User: The target is an SH3 domain-containing protein from Streptomyces, and the sequence shown may be only one domain of it. The binder is a nanobody, and each chain is numbered sequentially as shown.
Target sequence: MRKRTAVLSAFGAAVVALSVPTSAQAATWTPTKATQHAEIRECYRASCASTGVIFPEMPVWWSHYAYNSVGNKWYYVKNDNGNTGWVYCKNLTAGC
Starting nanobody: EVQLVESGGGLVQAGGSLRLSCVASGIILSKSPNAWYRQPPGNERDWVATIRKTKTFYADSVKGRFTVSRDNAKNTLYLQMNSLEPEDTATYYCWDYSKNIWGQGTLVTVSS

Modelled complex:
């Protein structure tokens, strides 16, 4: 009877995920709160179009952050209405 | 079928007052945050005030002068605007968070 021991040596599964979240379940969402009313933006500048809003006392989560060209920190968030996008760090208790 | 209809806009002298109404059909306003926005002529739409449950939130430019409220029995959102200034001239829009639905707007003109 042949044993299939060679299968156990396939370590390619240790693909260390330096990858950006590319599938729905790859993102880790961290609870936070809005400090004030703020628009959720489609990019990390105040001039970008709104994709939604956040308010104090509503559920908000963030998954990652970025710095724009002038060095301002923005979080990628979701609200409980399915809106996602970027929010400036001062608008979240997660902070700068 | 889902509709928000604003009314109560008009021409008013500086220092005057207006009350705007927004009647909703096809949704229940109290199940979601509701807001007033305004668009000054030639400018972008700005947030004015929000009501969520019993709590209210205001833009700095209107605090102490404007009051948002809701009559749940009439399914109607209100904006009481006092001490109006020419800078308050805008089209005012009613908005529902859950449905992301806007009304058609009502024009407020404040003359000096």
């Amino acid at each position: 009877m042949r044993k299939r021991t060679a299968v156990l040596s396939a370590f390619g599964a240790a693909v260390v995920a330096l990858s950006v979240p590319t599938s729905a379940q790859a993102a880790t969402w961290t609870p936070t709160k809005a400090t004030q009313h703020a628009e959720i933006r489609e990019c990390y500048r105040a001039s970008c179009a709104s994709t939604g809003v956040i308010f104090p006392e509503m559920p908000v989560w963030w998954s990652h952050y970025a710095y724009n060209s002038v060095g301002n920190k923005w979080y990628y968030v979701k609200n409980d209405n399915g809106n996602t996008g970027w929010v400036y760090c001062k608008n979240l208790t997660a902070g700068c | 079928e889902v509709q928000l209809v604003e009314s109560g806009g008009g021409l008013v002298q500086a220092g005057g007052s207006l009350r705007l109404s927004c009647v909703a059909s096809g949704i229940i306003l109290s199940k979601s945050p509701n807001a007033w926005y305004r668009q000054p002529p030639g400018n972008e739409r700005d947030w004015v005030a929000t009501i969520r449950k019993t709590k209210t939130f205001y833009a700095d430019s209107v605090k102490g002068r404007f009051t948002v409220s809701r009559d749940n029995a009439k399914n109607t959102l209100y904006l009481q605007m006092n001490s109006l200034e020419p800078e308050d001239t805008a089209t005012y829009y009613c908005w529902d968070y859950s449905k992301n639905i806007w009304g058609q707007g009502t024009l407020v003109t404040v003359s000096s």
Every structure and every outcome discussed here is computed, and nothing has been measured. The first round tries Phe57Pro, in CDR2 of the binder. What happens?

Advisor: Predicted binding is far weaker, so the starting design remains the running best. Phe57 of the binder packs against the target's Pro56. With proline there instead, the model no longer places the binder with any confidence, so there are no new contacts to read. A likely reason is that proline is smaller and has no aromatic ring, leaving less surface to cover Pro56.

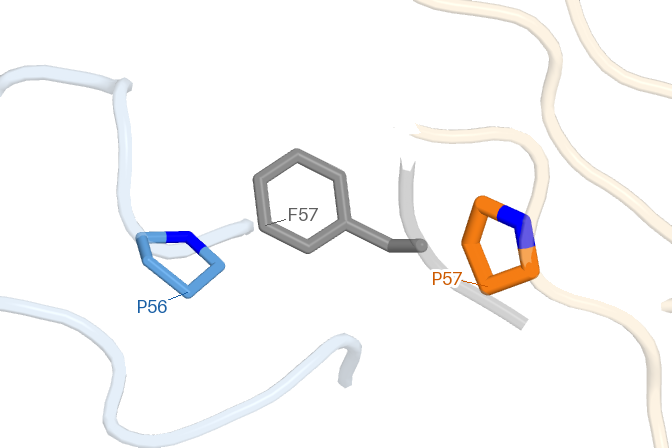
Phe57Pro in close-up beside the target's Pro56, with the old side chain gray, the new one orange and the target blue. Dashes in these pictures mark polar contacts in a single prediction; some don't hold up in repeat predictions, and the text doesn't count them.

User: The next round also goes into CDR2, with Arg52Tyr. That trades a long, positively charged side chain for an aromatic one with a hydroxyl. How does it do?

Advisor: Predicted binding is stronger, and Arg52Tyr is carried forward into a new running best. In the starting design, the side chain of Arg52 hydrogen-bonds to the backbone of the target's Glu57. Tyr52 gives up that bond and lies against the target's Phe55 and Glu57. Elsewhere, the binder's Tyr97 loses its packing on Phe55. The gain may come from the aromatic ring, which is a natural partner for a phenylalanine.

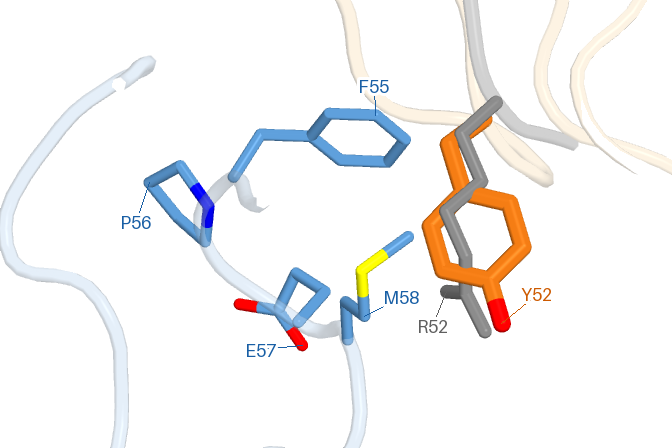
Arg52Tyr in close-up, with the target's Phe55, Pro56, Glu57 and Met58.

User: Now three substitutions together on that running best: Tyr52Phe and Phe57Trp in CDR2, and Ser98Thr in CDR3. What do the predictions say?

Advisor: Predicted binding is far weaker, and the running best keeps Tyr52, Phe57 and Ser98. Before the change, Tyr52 packs on the target's Phe55 and Glu57, Phe57 packs on Pro56, and Ser98 hydrogen-bonds to Asn81 through its own backbone. Afterwards none of the three has a trustworthy position. All three are conservative swaps, and the contacts don't show which of them does the damage, or whether it takes the combination.

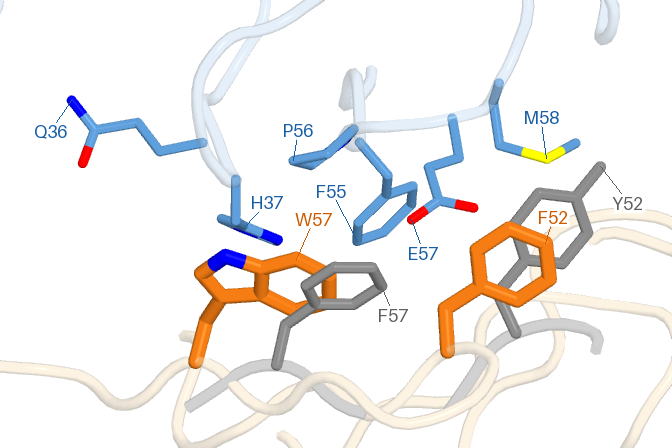
Tyr52Phe and Phe57Trp in close-up, with the target's Gln36, His37, Phe55, Pro56, Glu57 and Met58.

User: Then a single substitution, Thr54Arg, also in CDR2. It puts a long, positively charged side chain where a short polar one was. Does it matter?

Advisor: Predicted binding is essentially unchanged, and the running best keeps Thr54. Thr54 has no lasting contact with the target, and in this round Arg54 finds none either. The simplest inference is that, in this setting, the side chain at 54 has little to act on.

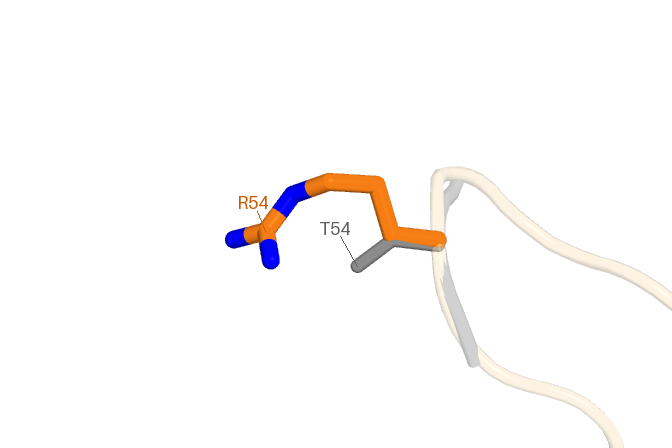
Thr54Arg in close-up, with no target residue near enough to be drawn.

User: Another triple follows: Thr50Ser in CDR2, with Tyr97Lys and Ser98Asn in CDR3. What is the result?

Advisor: Predicted binding is far weaker, and none of the three is kept. In the running best, Thr50 packs on the target's Phe55. Tyr97 packs on Val53, Met58, Asn79 and Asn81, and its side chain hydrogen-bonds to Asn79, Asp80 and the backbone of Asn81. The backbones of Tyr97 and Ser98 also hydrogen-bond to Asn81. The variant yields no reliable placement for any of the new residues. Tyr97 has the most contacts to lose, but this round cannot separate its share from the others.

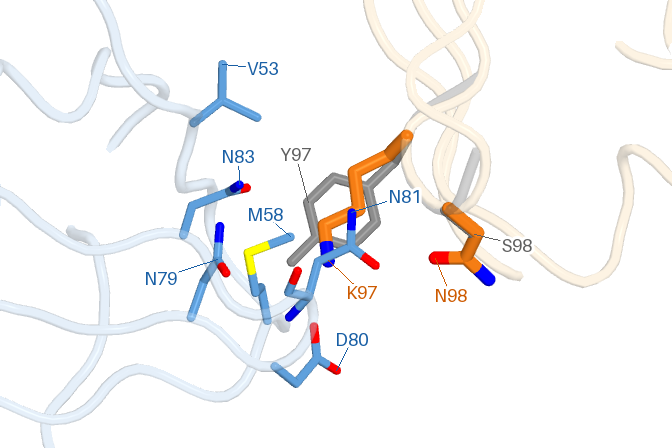
Tyr97Lys and Ser98Asn laid onto the earlier design's pose, with the target's Val53, Met58, Asn79, Asp80, Asn81 and Asn83.

User: What about Tyr52Leu and Phe57Ile in CDR2, combined with Tyr97Glu in CDR3?

Advisor: Predicted binding is far weaker, and the running best stands. This set removes three aromatic side chains at once: Tyr52 from the target's Phe55 and Glu57, Phe57 from Pro56, and Tyr97 from its broad set of contacts around Val53, Met58 and the Asn79 to Asn81 stretch. The model offers no dependable pose in return. Losing so much aromatic surface is a plausible cause, though the round doesn't divide the blame.

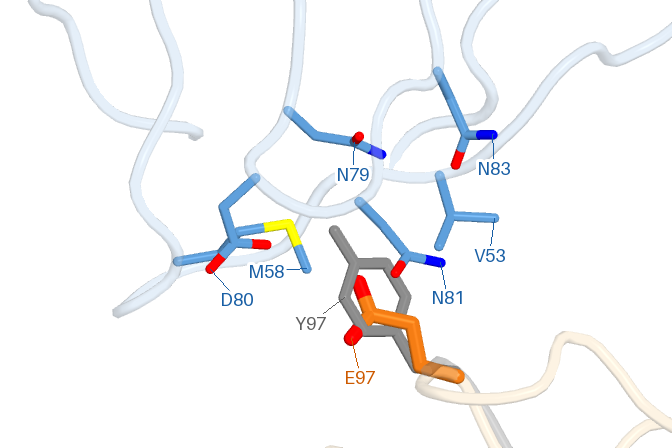
Tyr97Glu laid onto the earlier design's pose, with the target's Val53, Met58, Asn79, Asp80, Asn81 and Asn83.

User: The next round makes Tyr97Glu by itself, with the rest of the running best intact. How does that compare?

Advisor: Predicted binding is still far weaker, so this one substitution is enough to do serious harm, and Tyr97 stays. Here the contacts can be followed. Glu97 still hydrogen-bonds to the target's Asn79 and Asn81, adds a side-chain bond to the backbone of Val53, and packs on Gly52 and Asn83. But the binder shifts. Pro33 gains packing on Val53, Tyr37 packs on Glu39 and Thr50 hydrogen-bonds to His37, while Tyr52 leaves Glu57 and Phe57 leaves Pro56. Glutamate can replace some of the hydrogen bonding but not the aromatic ring, which may be why the old arrangement doesn't hold.

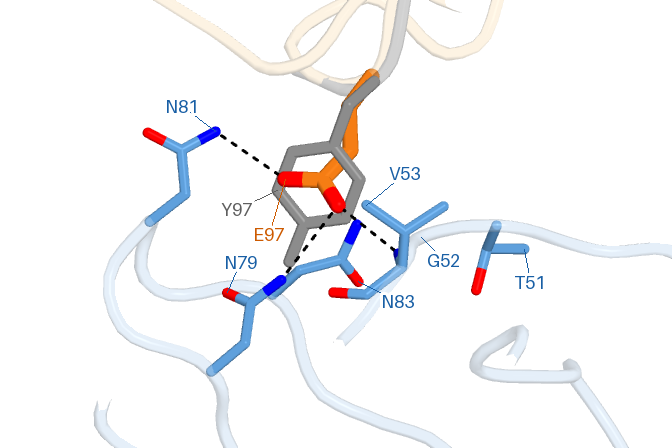
Tyr97Glu with the old binder laid onto the new pose, beside the target's Thr51, Gly52, Val53, Asn79, Asn81 and Asn83.

User: Moving to CDR1, the substitution is Pro33Ala, which shortens a small nonpolar side chain. What does it do?

Advisor: Predicted binding is about the same, and the running best keeps Pro33. The proline packs on the target's Phe55, and the alanine does too. Both are small and nonpolar, which probably explains why one can stand in for the other.

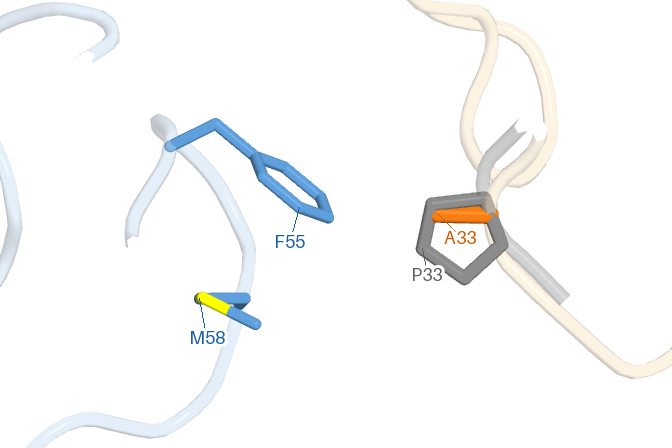
Pro33Ala in close-up, with the target's Phe55 and Met58.

User: Next come Thr50Ile and Phe57Val in CDR2, together with Ser98Asn in CDR3. Where does that land?

Advisor: Predicted binding is far weaker, and all three are dropped. Thr50 and Phe57 normally pack on the target's Phe55 and Pro56, while the backbone of Ser98 bonds to Asn81. In the variant, the model cannot say with confidence where any of the replacements sit. Phe57Val sacrifices an aromatic ring, as Phe57Pro does, but with two companions here its own effect remains unknown.

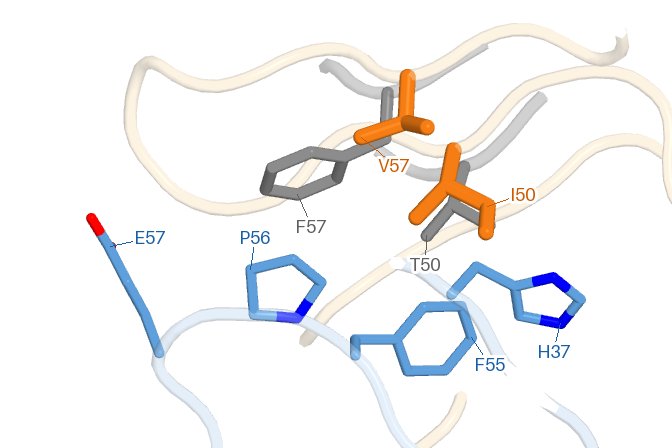
Thr50Ile and Phe57Val in close-up, with the target's His37, Phe55, Pro56 and Glu57.

User: Ser98Val is tried alone in the next round, replacing a small polar side chain in CDR3 with a nonpolar one. What changes?

Advisor: Very little: predicted binding is level with the running best, which keeps Ser98. The contact at this position is a hydrogen bond from the binder's backbone to the target's Asn81, and it is there with either residue. Since the side chain takes no part in that bond, its identity probably matters less here.

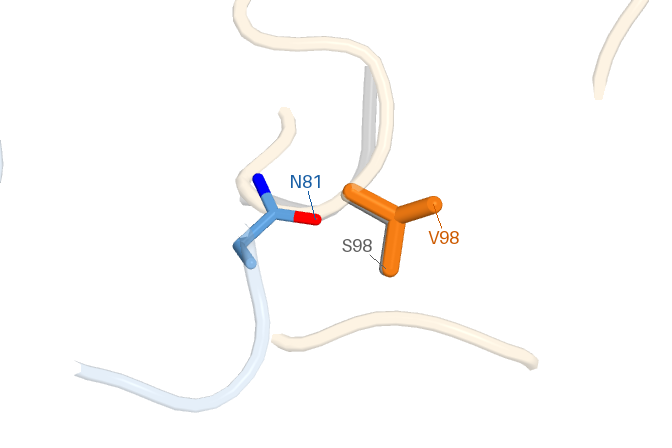
Ser98Val in close-up, with the target's Asn81.

User: Back in CDR1, Pro33Leu puts a larger nonpolar side chain at a position already tested with alanine. What is the outcome?

Advisor: Predicted binding is far weaker, and Pro33 remains. The proline's packing on the target's Phe55 has no confident counterpart in the leucine variant. Because alanine is tolerated and leucine isn't, size is the likelier issue than nonpolar character: the extra bulk may not fit.

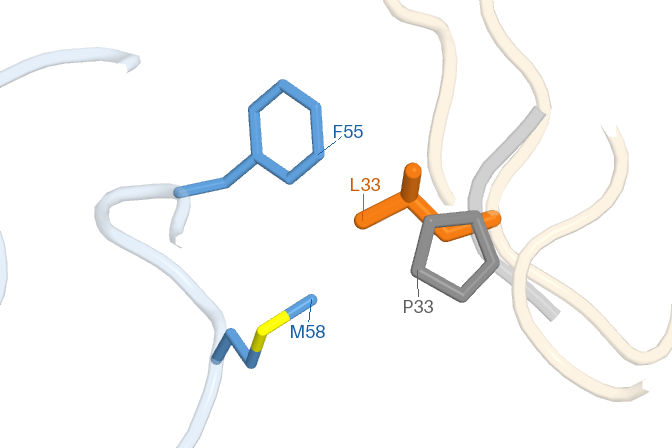
Pro33Leu in close-up, with the target's Phe55 and Met58.

User: In CDR3 again, what does Tyr97Pro do as a single substitution?

Advisor: Predicted binding is far weaker, and Tyr97 is retained. The tyrosine packs on the target's Val53, Met58, Asn79 and Asn81 and hydrogen-bonds across Asn79, Asp80 and Asn81. Proline leaves the model without a firm pose. Its side chain has neither an aromatic ring nor a polar group, so it probably can't replace either kind of contact.

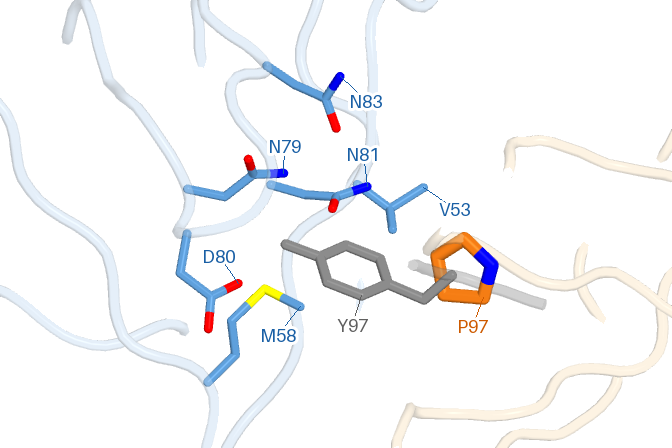
Tyr97Pro laid onto the earlier design's pose, with the target's Val53, Met58, Asn79, Asp80, Asn81 and Asn83.

User: Tyr97Trp keeps an aromatic side chain at that position, but a bigger one without the hydroxyl. How does it fare?

Advisor: Predicted binding is far weaker here as well, and the running best is unchanged. Tyrosine's packing and its hydrogen bonds to the target's Asn79, Asp80 and Asn81 are replaced by no pose the model can vouch for. An aromatic ring alone therefore seems insufficient; the larger size, the missing hydroxyl or both could be at fault.

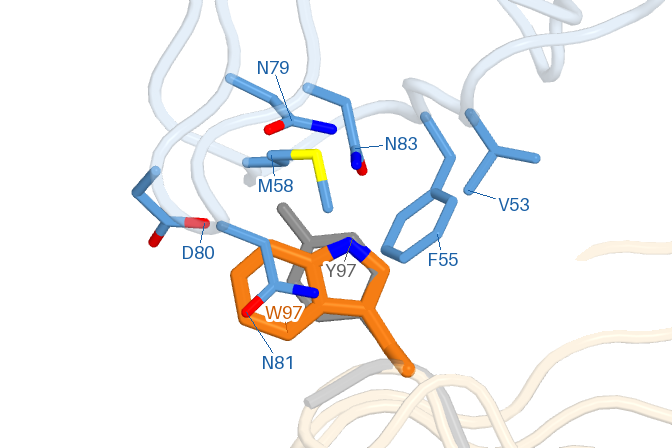
Tyr97Trp laid onto the earlier design's pose, with the target's Val53, Phe55, Met58, Asn79, Asp80, Asn81 and Asn83.

User: The next round combines Phe57Met in CDR2 with Tyr97Asp and Ser98Thr in CDR3. What do the predictions give?

Advisor: Predicted binding is far weaker, and nothing is carried forward. Phe57's packing on the target's Pro56, Tyr97's many contacts and the backbone bond from Ser98 to Asn81 all lack a confident replacement. Aspartate is short, negatively charged and without a ring, so it looks a poor substitute for Tyr97, but the round doesn't isolate it.

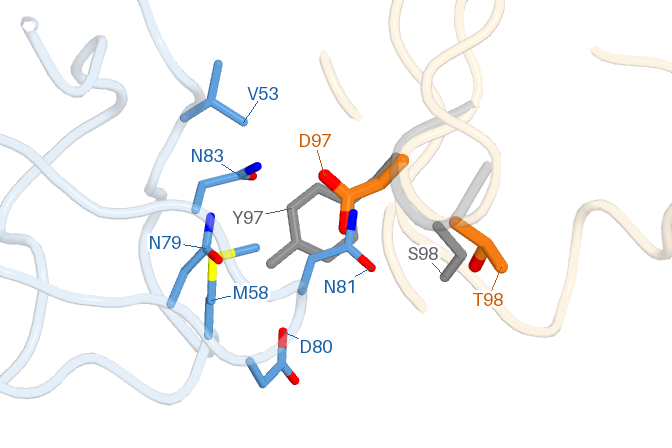
Tyr97Asp and Ser98Thr laid onto the earlier design's pose, with the target's Val53, Met58, Asn79, Asp80, Asn81 and Asn83.

User: And Tyr97Leu, on its own?

Advisor: Predicted binding is far weaker, so Tyr97 stays in place. Leucine could in principle offer nonpolar packing to the target's Val53 and Met58, but it cannot make the side-chain hydrogen bonds that tyrosine makes to Asn79, Asp80 and the backbone of Asn81. That loss may be what counts, although without a reliable pose the contacts can't confirm it.

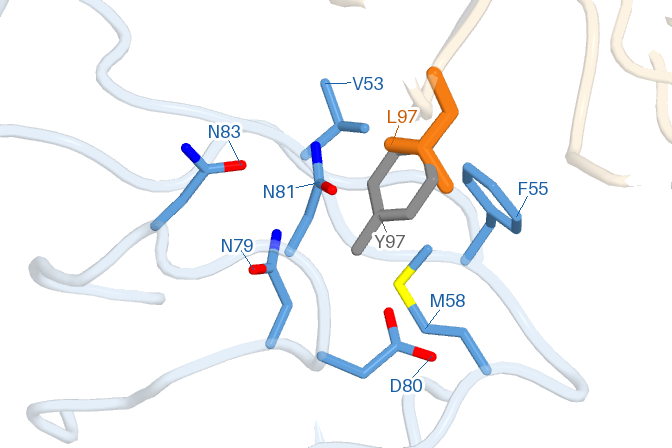
Tyr97Leu laid onto the earlier design's pose, with the target's Val53, Phe55, Met58, Asn79, Asp80, Asn81 and Asn83.

User: Next, one substitution in each CDR: Pro33Lys, Tyr52Phe and Tyr97His. What comes of it?

Advisor: Predicted binding is far weaker, and the running best holds. Pro33 and Tyr52 both pack on the target's Phe55, Tyr52 also touches Glu57, and Tyr97 spans Val53 to Asn81. None of these contacts is confidently recovered. Lysine is much longer than the small residues that work at 33, and histidine is smaller than tyrosine, so either could contribute; the effect of Tyr52Phe stays unresolved.

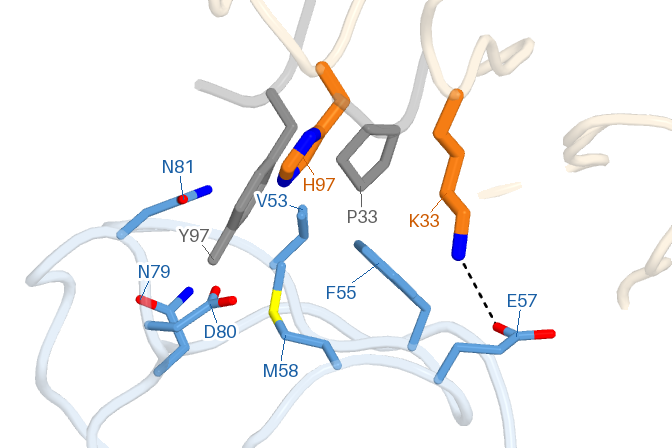
Pro33Lys and Tyr97His in close-up, with the target's Val53, Phe55, Glu57, Met58, Asn79, Asp80 and Asn81.

User: Now three CDR2 substitutions together: Thr50Val, Thr54Arg and Lys55Gly. Thr54Arg has already been seen alone. What happens in this company?

Advisor: Predicted binding is far stronger, and all three are carried forward into a new running best. Val50 keeps the packing on the target's Phe55. Lys55 had packed on Glu57 and formed a salt bridge with it; Gly55 makes no steady contact, but Arg54 now packs on Glu57 and Pro59. Tyr52 gains side-chain hydrogen bonds to the backbones of Pro56 and Met58 while losing its packing on Glu57. Two other contacts go: Tyr37's hydrogen bond to Glu39 and Tyr97's packing on Asn79. Arginine may partly take over lysine's role as the positive charge near Glu57. Thr54Arg alone changes nothing, so the benefit depends on its partners, but how it divides among the three is unknown.

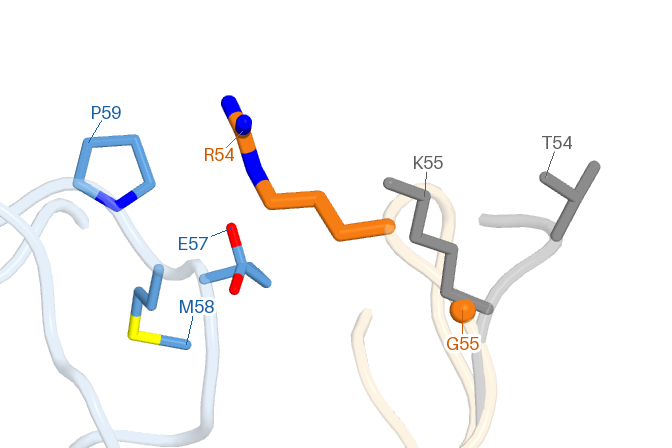
Thr54Arg and Lys55Gly with the old binder laid onto the new pose, beside the target's Glu57, Met58 and Pro59.

User: Which design is the overall best, then?

Advisor: It is this latest one, which carries Thr50Val, Arg52Tyr, Thr54Arg and Lys55Gly relative to the start. Its predicted binding is far stronger than the starting design's, and its modelled interface is confident.
Final sequence: EVQLVESGGGLVQAGGSLRLSCVASGIILSKSPNAWYRQPPGNERDWVAVIYKRGTFYADSVKGRFTVSRDNAKNTLYLQMNSLEPEDTATYYCWDYSKNIWGQGTLVTVSS

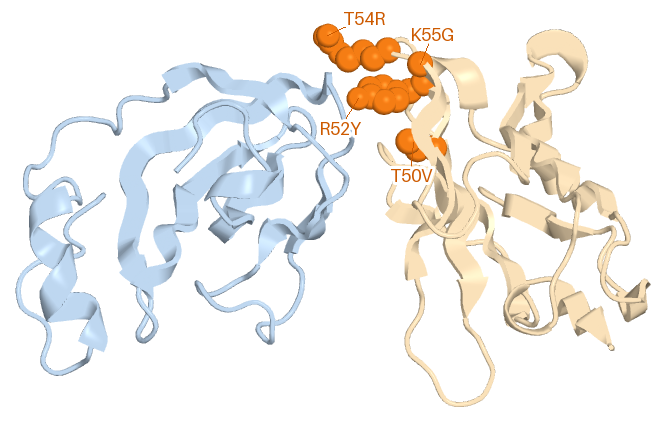
The whole final complex, with the target pale blue, the binder pale orange and the side chains that differ from the start shown as orange spheres.

User: What does this target want from a binder?

Advisor: The predictions favor a mostly aromatic surface over the target's Val53, Phe55 and Pro56, with polar contacts at Asn79, Asp80 and Asn81. Tyr97 is the clearest requirement. Glutamate, proline, tryptophan and leucine each fail there alone, which suggests that the position needs a ring and a hydroxyl at tyrosine's size. Lysine, aspartate and histidine fail only in combinations, so they are less certain.

Position 33 favors something small and nonpolar against Phe55: proline and alanine are equivalent, while leucine is to be avoided. At 52, tyrosine improves on arginine; phenylalanine and leucine appear only in failed combinations. At 57, phenylalanine covers Pro56 and proline is a poor choice, with other replacements never tested alone. Trp95, on Val53 and Phe55, and Trp47, on His37 and Phe55, are never varied, so keeping them is prudent rather than proven.

Near Glu57, the favored pattern is Val50, Arg54 and Gly55 as a set, since only the set is shown to help. Position 98 is more forgiving: its backbone makes the contact with Asn81, and valine does as well as serine. The broader lesson is to protect Tyr97 and to judge the CDR2 residues together, because a substitution that does nothing alone can belong to a set that helps.